A nanobody against a TfoX N-terminal domain protein

The target, a TfoX N-terminal domain-containing protein from Maricaulaceae, has this sequence: MAYDPDLVDRMEAALVALGQRPERRRMFGGIALMIGGNMSFGTSRDELHVRVGPDQYVAALAKPGAREMDLTGRVMTGWVTVDGPSDLDDEALSAWAKMTTDFVTTLPVK

The binder starts as this nanobody: QVQLVESGGGLVQPGRSLRLSCAASGYIYSDSPRAWYRQAPGKQRELVASIILDDIINYADSVKGRFTISRDNGKNTVYLQMNSLKPEDTAVYYCNVNLREYWGQGTQVTVSS

Predicted structure:
Amino acid sequence: MAYDPDLVDRMEAALVALGQRPERRRMFGGIALMIGGNMSFGTSRDELHVRVGPDQYVAALAKPGAREMDLTGRVMTGWVTVDGPSDLDDEALSAWAKMTTDFVTTLPVK
Amino acid sequence: QVQLVESGGGLVQPGRSLRLSCAASGYIYSDSPRAWYRQAPGKQRELVASIILDDIINYADSVKGRFTISRDNGKNTVYLQMNSLKPEDTAVYYCNVNLREYWGQGTQVTVSS
């Protein structure tokens, strides 16, 4: 299975609780959640990929379980990967959702 | 069912240019990540260029300033413009969609005097 559907449901619910209207999109071999046409976070395999933007990047990397995102084979500044995201409790997942929402809502709607 | 068709490879002299194309068909969103990788004989496959959405573009250090990735969403096609080609650019070039998900069969680029 390329992703955990229950995790996607939890990710979507976290964004909805923050007042967002996410759209699911197949991306990264899994599912990404789009806010106003911009990717927020997504999951594939046993990873969560979170777009946090340049201003939050250092703080995001310091969070438990976070590492540089290198899906392309190169580090992507402003993005982090979290391993084992299905084991995150709802509080931890919601914190990631808030972080990505705080950045992505500053972007132009597409 | 997703199919990727690469074209534009060939044999060229150093200093010349080539333009690679990769047309995608099947159920792929136009804004899915696109990338070009290459693999020289005896070496691991390496990223050459990637484009995520319309505005997140990365290049390998060895190709910066010489190669340009672009996309035409209307044709579901990604391009790699390769200028000032060097012998060390010789490799099979692979189109990739969604990073780890879909791969083309590859097109050979050979730069030789």
């Amino acid at each position: 299975m390329a992703y955990d559907p229950d995790l996607v449901d939890r990710m979507e619910a976290a964004l909805v609780a923050l007042g967002q209207r996410p759209e699911r999109r197949r991306m990264f071999g899994g599912i990404a959640l789009m806010i106003g046409g911009n990717m927020s976070f997504g999951t594939s395999r046993d990873e969560l990929h979170v777009r946090v933007g340049p201003d939050q990047y250092v703080a995001a990397l310091a969070k438990p379980g976070a590492r540089e995102m290198d899906l392309t084979g190169r580090v992507m500044t402003g993005w982090v990967t979290v391993d084992g995201p299905s084991d995150l409790d709802d509080e931890a997942l919601s914190a990631w959702a808030k972080m990505t929402t705080d950045f992505v809502t500053t972007l132009p709607v597409k | 069912q997703v199919q990727l068709v690469e074209s534009g490879g060939g044999l060229v002299q150093p200093g010349r240019s080539l333009r690679l194309s990769c047309a995608a068909s099947g159920y792929i969103y136009s804004d899915s990540p696109r990338a070009w990788y290459r693999q020289a004989p005896g070496k691991q496959r390496e990223l050459v260029a990637s484009i995520i959405l319309d505005d997140i573009i990365n290049y390998a250090d060895s190709v910066k300033g010489r190669f340009t990735i672009s996309r035409d969403n209307g044709k579901n096609t990604v391009y790699l413009q390769m200028n000032s080609l060097k012998p060390e650019d010789t490799a099979v070039y692979y189109c990739n969609v969604n990073l780890r998900e879909y791969w083309g069969q590859g097109t050979q680029v050979t730069v030789s005097s």

Numbering runs sequentially along each chain rather than by an antibody scheme. All structures and outcomes here are computed, and none has been confirmed by experiment.

The target site mixes positive residues (Arg25, Arg26, Arg45, Arg51, Arg74, Lys110) with hydrophobic ones (Met27, Phe28, Leu71, Met76). Of the nanobody's three binding loops, CDR1 lies by target Arg25, CDR2 by Met76, and CDR3 across Phe28 and Leu71. The supporting framework meets target Thr72 and Arg74. Each candidate is built on and compared with the baseline, the best design so far.

The first candidate puts methionine in place of both Asp31 in CDR1 and Leu53 in CDR2. Asp31 forms a salt bridge with target Arg25, while Leu53 grazes target Met39, Arg51 and Lys110. The modelled interaction gets far weaker, and the baseline stays. No reliable pose emerges; losing the charge pair is a plausible cause, though neither substitution is isolated.

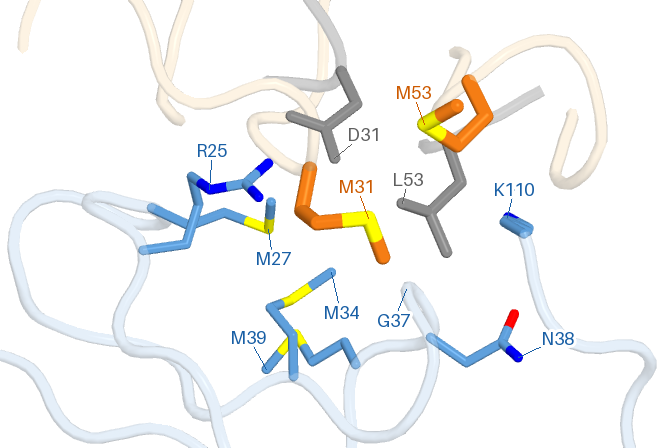
Methionines 31 and 53, overlaid on the earlier pose near target Arg25, Met39 and Lys110, with old side chains gray, new ones orange and target residues blue. Each close-up shows one of several predicted models, with close polar atoms joined by dashes; the text counts only contacts that most of the models share.

Next, aspartate goes in place of both Leu53 and Asn98, a CDR3 residue resting on target Met27. This is predicted to boost binding and becomes the baseline. Asp53 bridges to target Arg51 and Lys110, while Asp98 touches Met27 and Phe28 and hydrogen-bonds to the target backbone at Phe28 and Gly29. The binder's Glu101 also switches its salt bridge from target Arg26 to Arg45. Carboxylates suit both positive side chains and backbone NH groups, so either substitution could contribute.

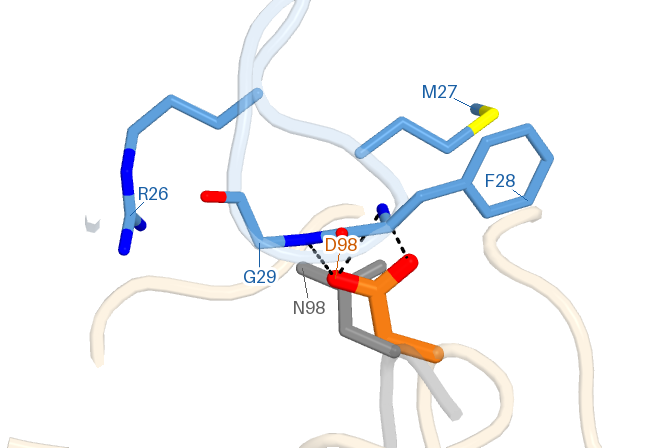
Aspartate in place of Asn98, with target Met27, Phe28 and Gly29.

In CDR3, asparagine in place of Leu99 comes with proline in place of Tyr102. Leu99 lies against target Phe28 and Leu71; Tyr102 has no regular partner. Predicted binding falls sharply, and both are discarded. The pose is uncertain, but asparagine may suit the hydrophobic patch poorly, and proline may distort the loop.

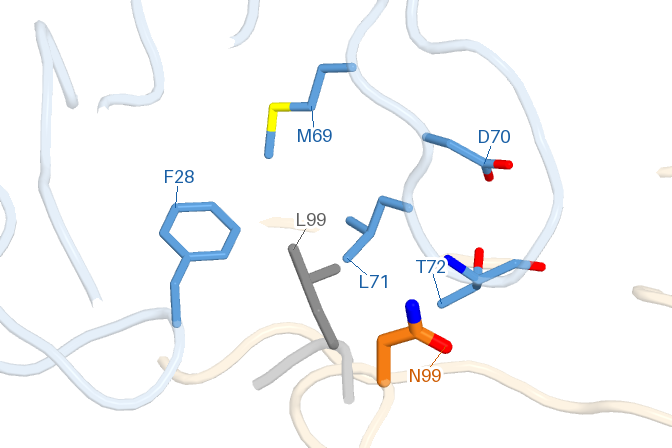
Asparagine in place of Leu99, with target Phe28, Leu71 and Thr72.

The fourth candidate has tryptophan in place of Asn58, a CDR2 residue without a consistent target contact. The modelled interaction is essentially unchanged, so the baseline stands. The ring leans on target Arg74, a contact that apparently adds little alone.

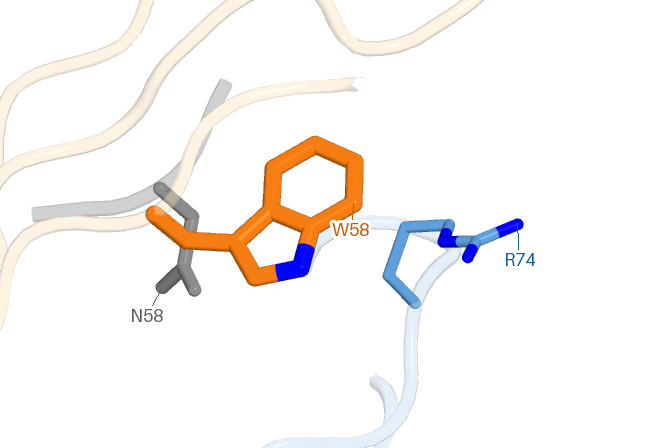
Tryptophan in place of Asn58, beside target Arg74.

Glutamate then goes in place of Tyr27, which rests against target Arg26 from CDR1. Predicted binding holds about level, and the tyrosine stays. Glu27 finds no lasting partner, a reminder that a nearby opposite charge does not guarantee a salt bridge.

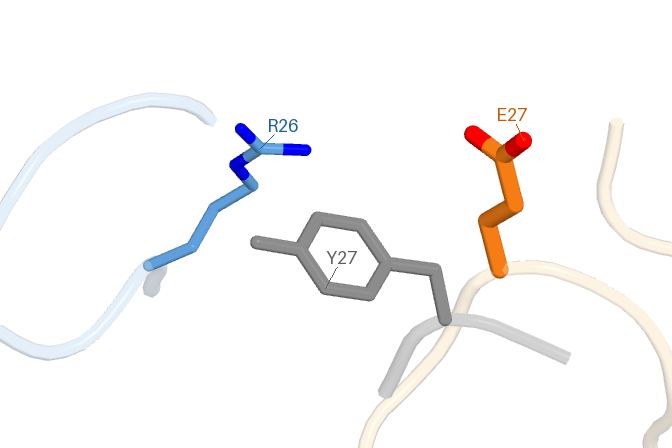
Glutamate in place of Tyr27, near target Arg26.

Another candidate has glutamate in place of Asp31, the partner of target Arg25, and proline in place of Glu101, which touches target Phe28 and Gly29 and pairs with Arg45. Together they are predicted to diminish binding greatly and are dropped. No dependable pose results. Glutamate keeps the charge but lengthens the reach, while proline removes a charge and constrains CDR3; either might be responsible.

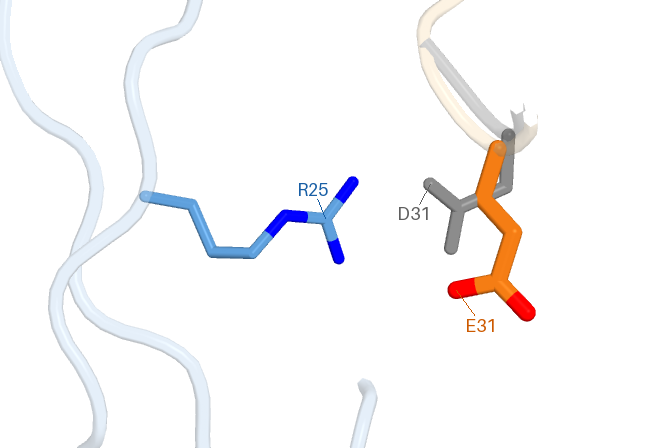
Glutamate in place of Asp31, overlaid on the earlier pose beside target Arg25.

Glutamate in place of Tyr27, the neighbour of target Arg26, returns alongside aspartate in place of the unpartnered Tyr102. The modelled interaction gets much weaker, leaving the baseline as it is and the pose unresolved. Since Glu27 alone is tolerated, suspicion falls on Asp102 or the combination.

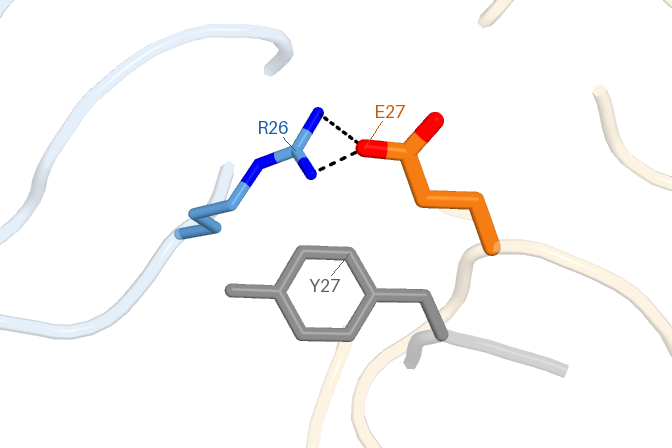
Glutamate in place of Tyr27, with target Arg26.

The eighth candidate combines asparagine in place of Ser32, which only brushes target Arg26 from CDR1, with tryptophan in place of the unengaged Asn58. The modelled interaction gets stronger, and both enter the baseline. Asn32 hydrogen-bonds to the backbone of target Arg26, and Trp58 again meets target Arg74. Because tryptophan alone changes little, the longer reach of asparagine probably matters, by itself or together with the ring.

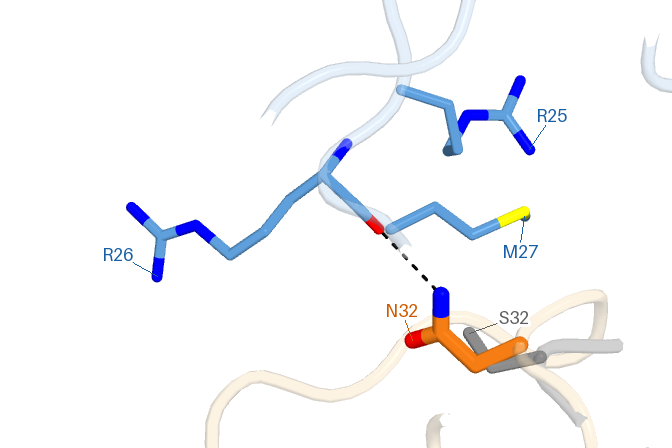
Asparagine in place of Ser32, with target Arg25, Arg26 and Met27.

Proline is next tried in place of Arg100. This CDR3 arginine hydrogen-bonds to target Ser44, pairs with Glu47, and lies against Leu71 and the similarly charged Arg45. The substitution is predicted to diminish binding severely and is not kept. The complex has no convincing arrangement, perhaps because proline both removes the long side chain and restricts the backbone.

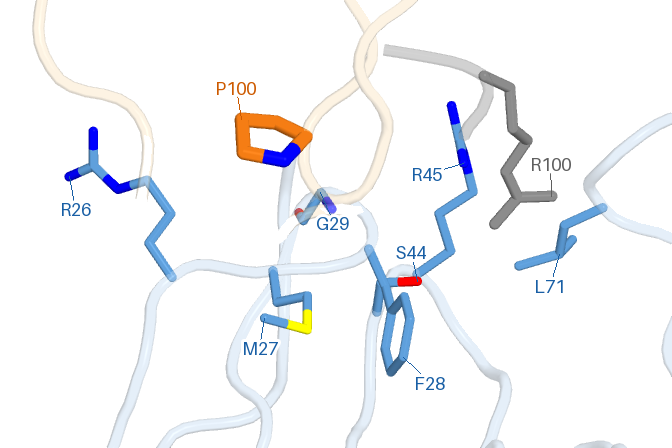
Proline in place of Arg100, overlaid on the earlier pose near target Ser44, Arg45 and Leu71.

Isoleucine in place of that same Arg100 accompanies tryptophan in place of Tyr27, which sits on target Arg26. Predicted binding is far weaker, so neither is adopted. Trp27 makes no sustained contact, and Ile100 only skims target Arg45 and Leu71. Any relief of charge repulsion seems outweighed by lost contacts.

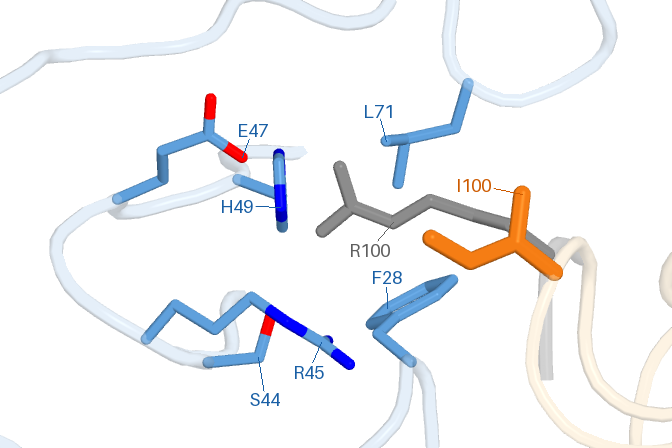
Isoleucine in place of Arg100, with target Arg45, Glu47 and Leu71.

In CDR1, histidine goes in place of Asn32, which bonds to the backbone of target Arg26, and aspartate in place of Pro33, which touches target Met27 and Met39. The modelled interaction weakens greatly, and the baseline holds. Without a trustworthy pose, one can only suspect a lost hydrogen bond or a charge placed against hydrophobic methionines.

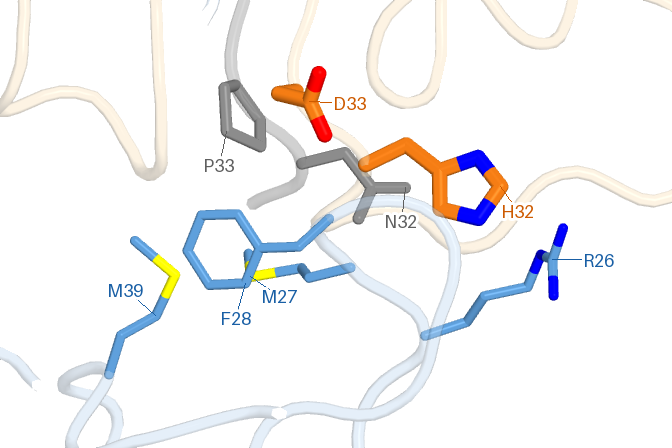
Histidine 32 and aspartate 33, with target Arg26, Met27 and Met39.

The twelfth candidate puts aspartate in place of Ser50, a CDR2 residue with no persistent target contact. It is predicted to boost binding and is carried forward. Asp50 forms a salt bridge with target Arg74, and the binder's Leu47 and Leu99 settle against target Thr72. The likely gain comes from giving an idle position a complementary charge.

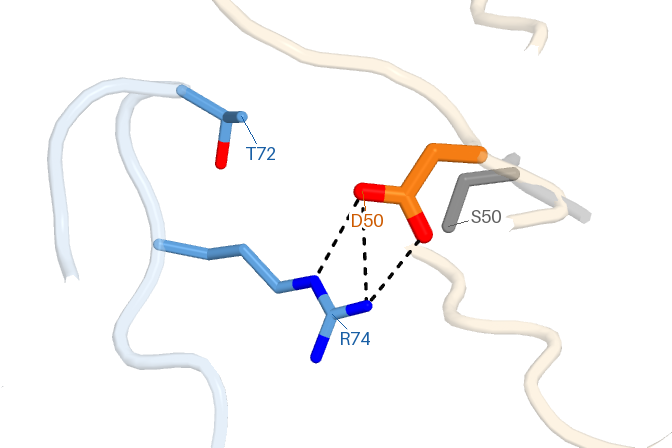
Aspartate in place of Ser50, with target Thr72 and Arg74.

Glutamate follows in place of Tyr102, which in this baseline hydrogen-bonds to target Arg26. The modelled interaction gets weaker, and tyrosine is retained. Glu102 has no stable partner, and the binder's Asp98 loses its packing against target Phe28 and its bond to Gly29. Tyrosine may help position CDR3, which would also fit the proline and aspartate candidates.

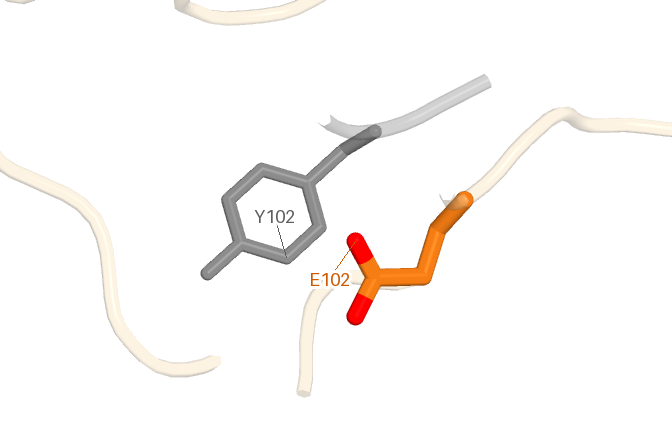
Glutamate in place of Tyr102, with the old binder overlaid on the new pose.

Serine in place of Trp58 is then paired with phenylalanine in place of Arg100. The outgoing residues contact target Arg74 and Leu71, respectively. Predicted binding drops steeply, and both are set aside. No clear pose is available to show which loss matters.

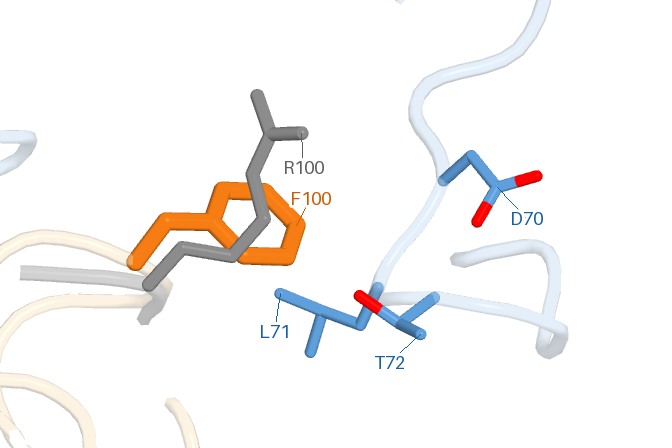
Phenylalanine in place of Arg100, with target Asp70, Leu71 and Thr72.

The next candidate has arginine in place of Tyr27, now touching target Arg26 and bonded to it through backbone, and proline in place of Glu101, the partner of target Arg45. The modelled interaction becomes far weaker; the baseline is unchanged. Neither new residue engages the target consistently, and the binder's Arg100 leaves target Leu71. Added positive charge and a disturbed CDR3 are both plausible causes.

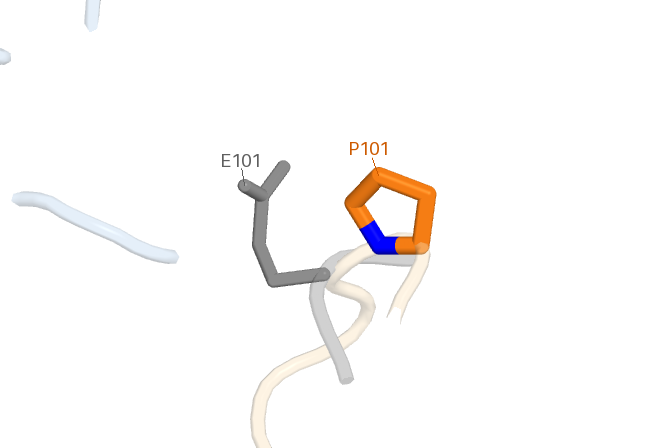
Proline in place of Glu101, with the old binder overlaid on the new pose.

Arginine in place of Tyr29, which lies against target Arg25 and Arg26, comes with aspartate in place of Glu101, still paired with target Arg45. These are predicted to diminish binding heavily and are left behind. The pose is indeterminate, but arginine may repel the target's arginines, and aspartate may be too short for the bridge.

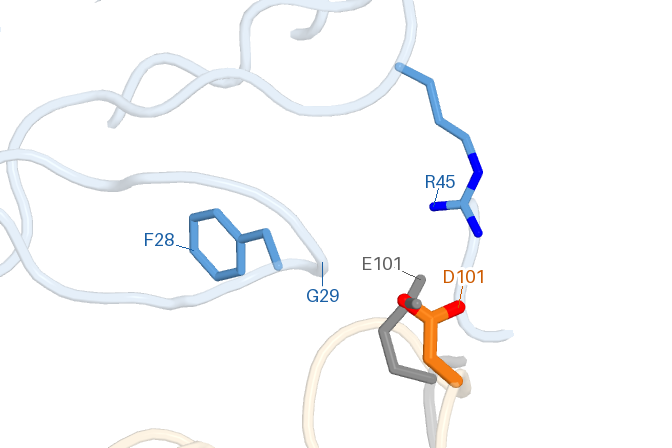
Aspartate in place of Glu101, overlaid on the earlier pose near target Phe28, Gly29 and Arg45.

Valine goes in place of Ile52, which contacts target Met76 from CDR2. Predicted binding scarcely moves, and isoleucine stays. Valine keeps that contact, and the binder's Asp54 gains a bridge to target Lys110. A slightly smaller hydrophobic residue appears adequate.

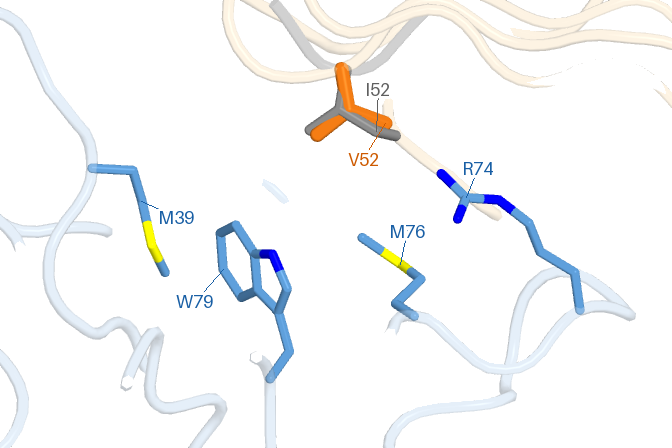
Valine in place of Ile52, with target Met76 and Trp79.

Glutamine in place of Asn32, bonded to the backbone of target Arg26, is combined with arginine in place of Ile52, beside target Met76. The modelled interaction gets much weaker, and neither is kept. Gln32 touches target Met27 instead of making the bond, Arg52 still meets Met76, and the binder's Asp53 loses target Lys110. Binder Tyr27 and Tyr29 also stop packing against target Arg26. Extra length at 32 or positive charge at 52 could be the cause.

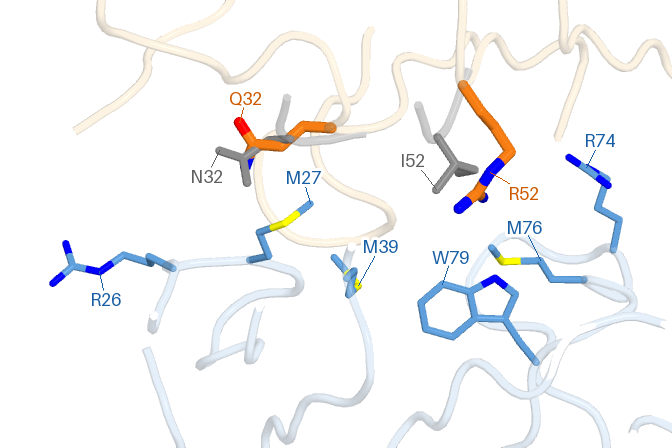
Glutamine 32 and arginine 52, with target Arg26, Met27 and Met76.

The best design is the twelfth candidate, carrying Asn32, Asp50, Asp53, Trp58 and Asp98: QVQLVESGGGLVQPGRSLRLSCAASGYIYSDNPRAWYRQAPGKQRELVADIIDDDIIWYADSVKGRFTISRDNGKNTVYLQMNSLKPEDTAVYYCNVDLREYWGQGTQVTVSS

Its predicted binding is far stronger than the starting nanobody's, although confidence in the modelled interface is moderate.

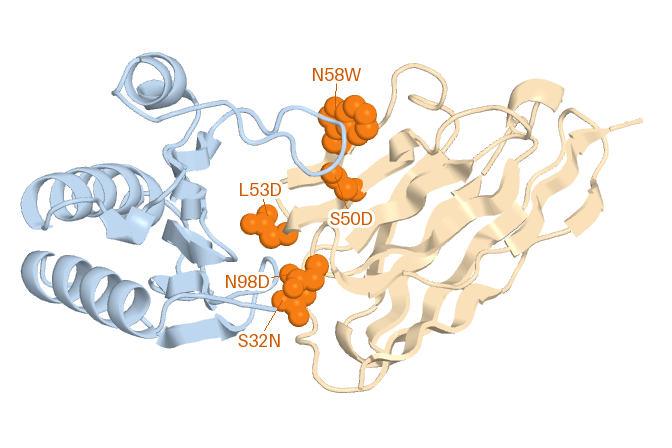
The final complex, with the target pale blue, the binder pale orange and side chains that differ from the start as orange spheres.

The predictions favor a binder that meets this target's positive residues with well-placed acids: Asp31 for target Arg25, Asp50 for Arg74, Asp53 for Arg51 and Lys110, and Glu101 for Arg45. They also favor short polar side chains, Asn32 and Asp98, that bond to the target backbone. Hydrophobic binder residues at 52 and 99 cover target Met76, Phe28 and Leu71, and Tyr29, Pro33, Arg100 and Tyr102 are best retained, though the evidence for many positions comes only from paired substitutions. The clearest things to avoid are proline at 100 and an acid at 102. More tentatively, the predictions disfavor other CDR3 prolines, larger residues at 32, and new arginines facing this already positive surface.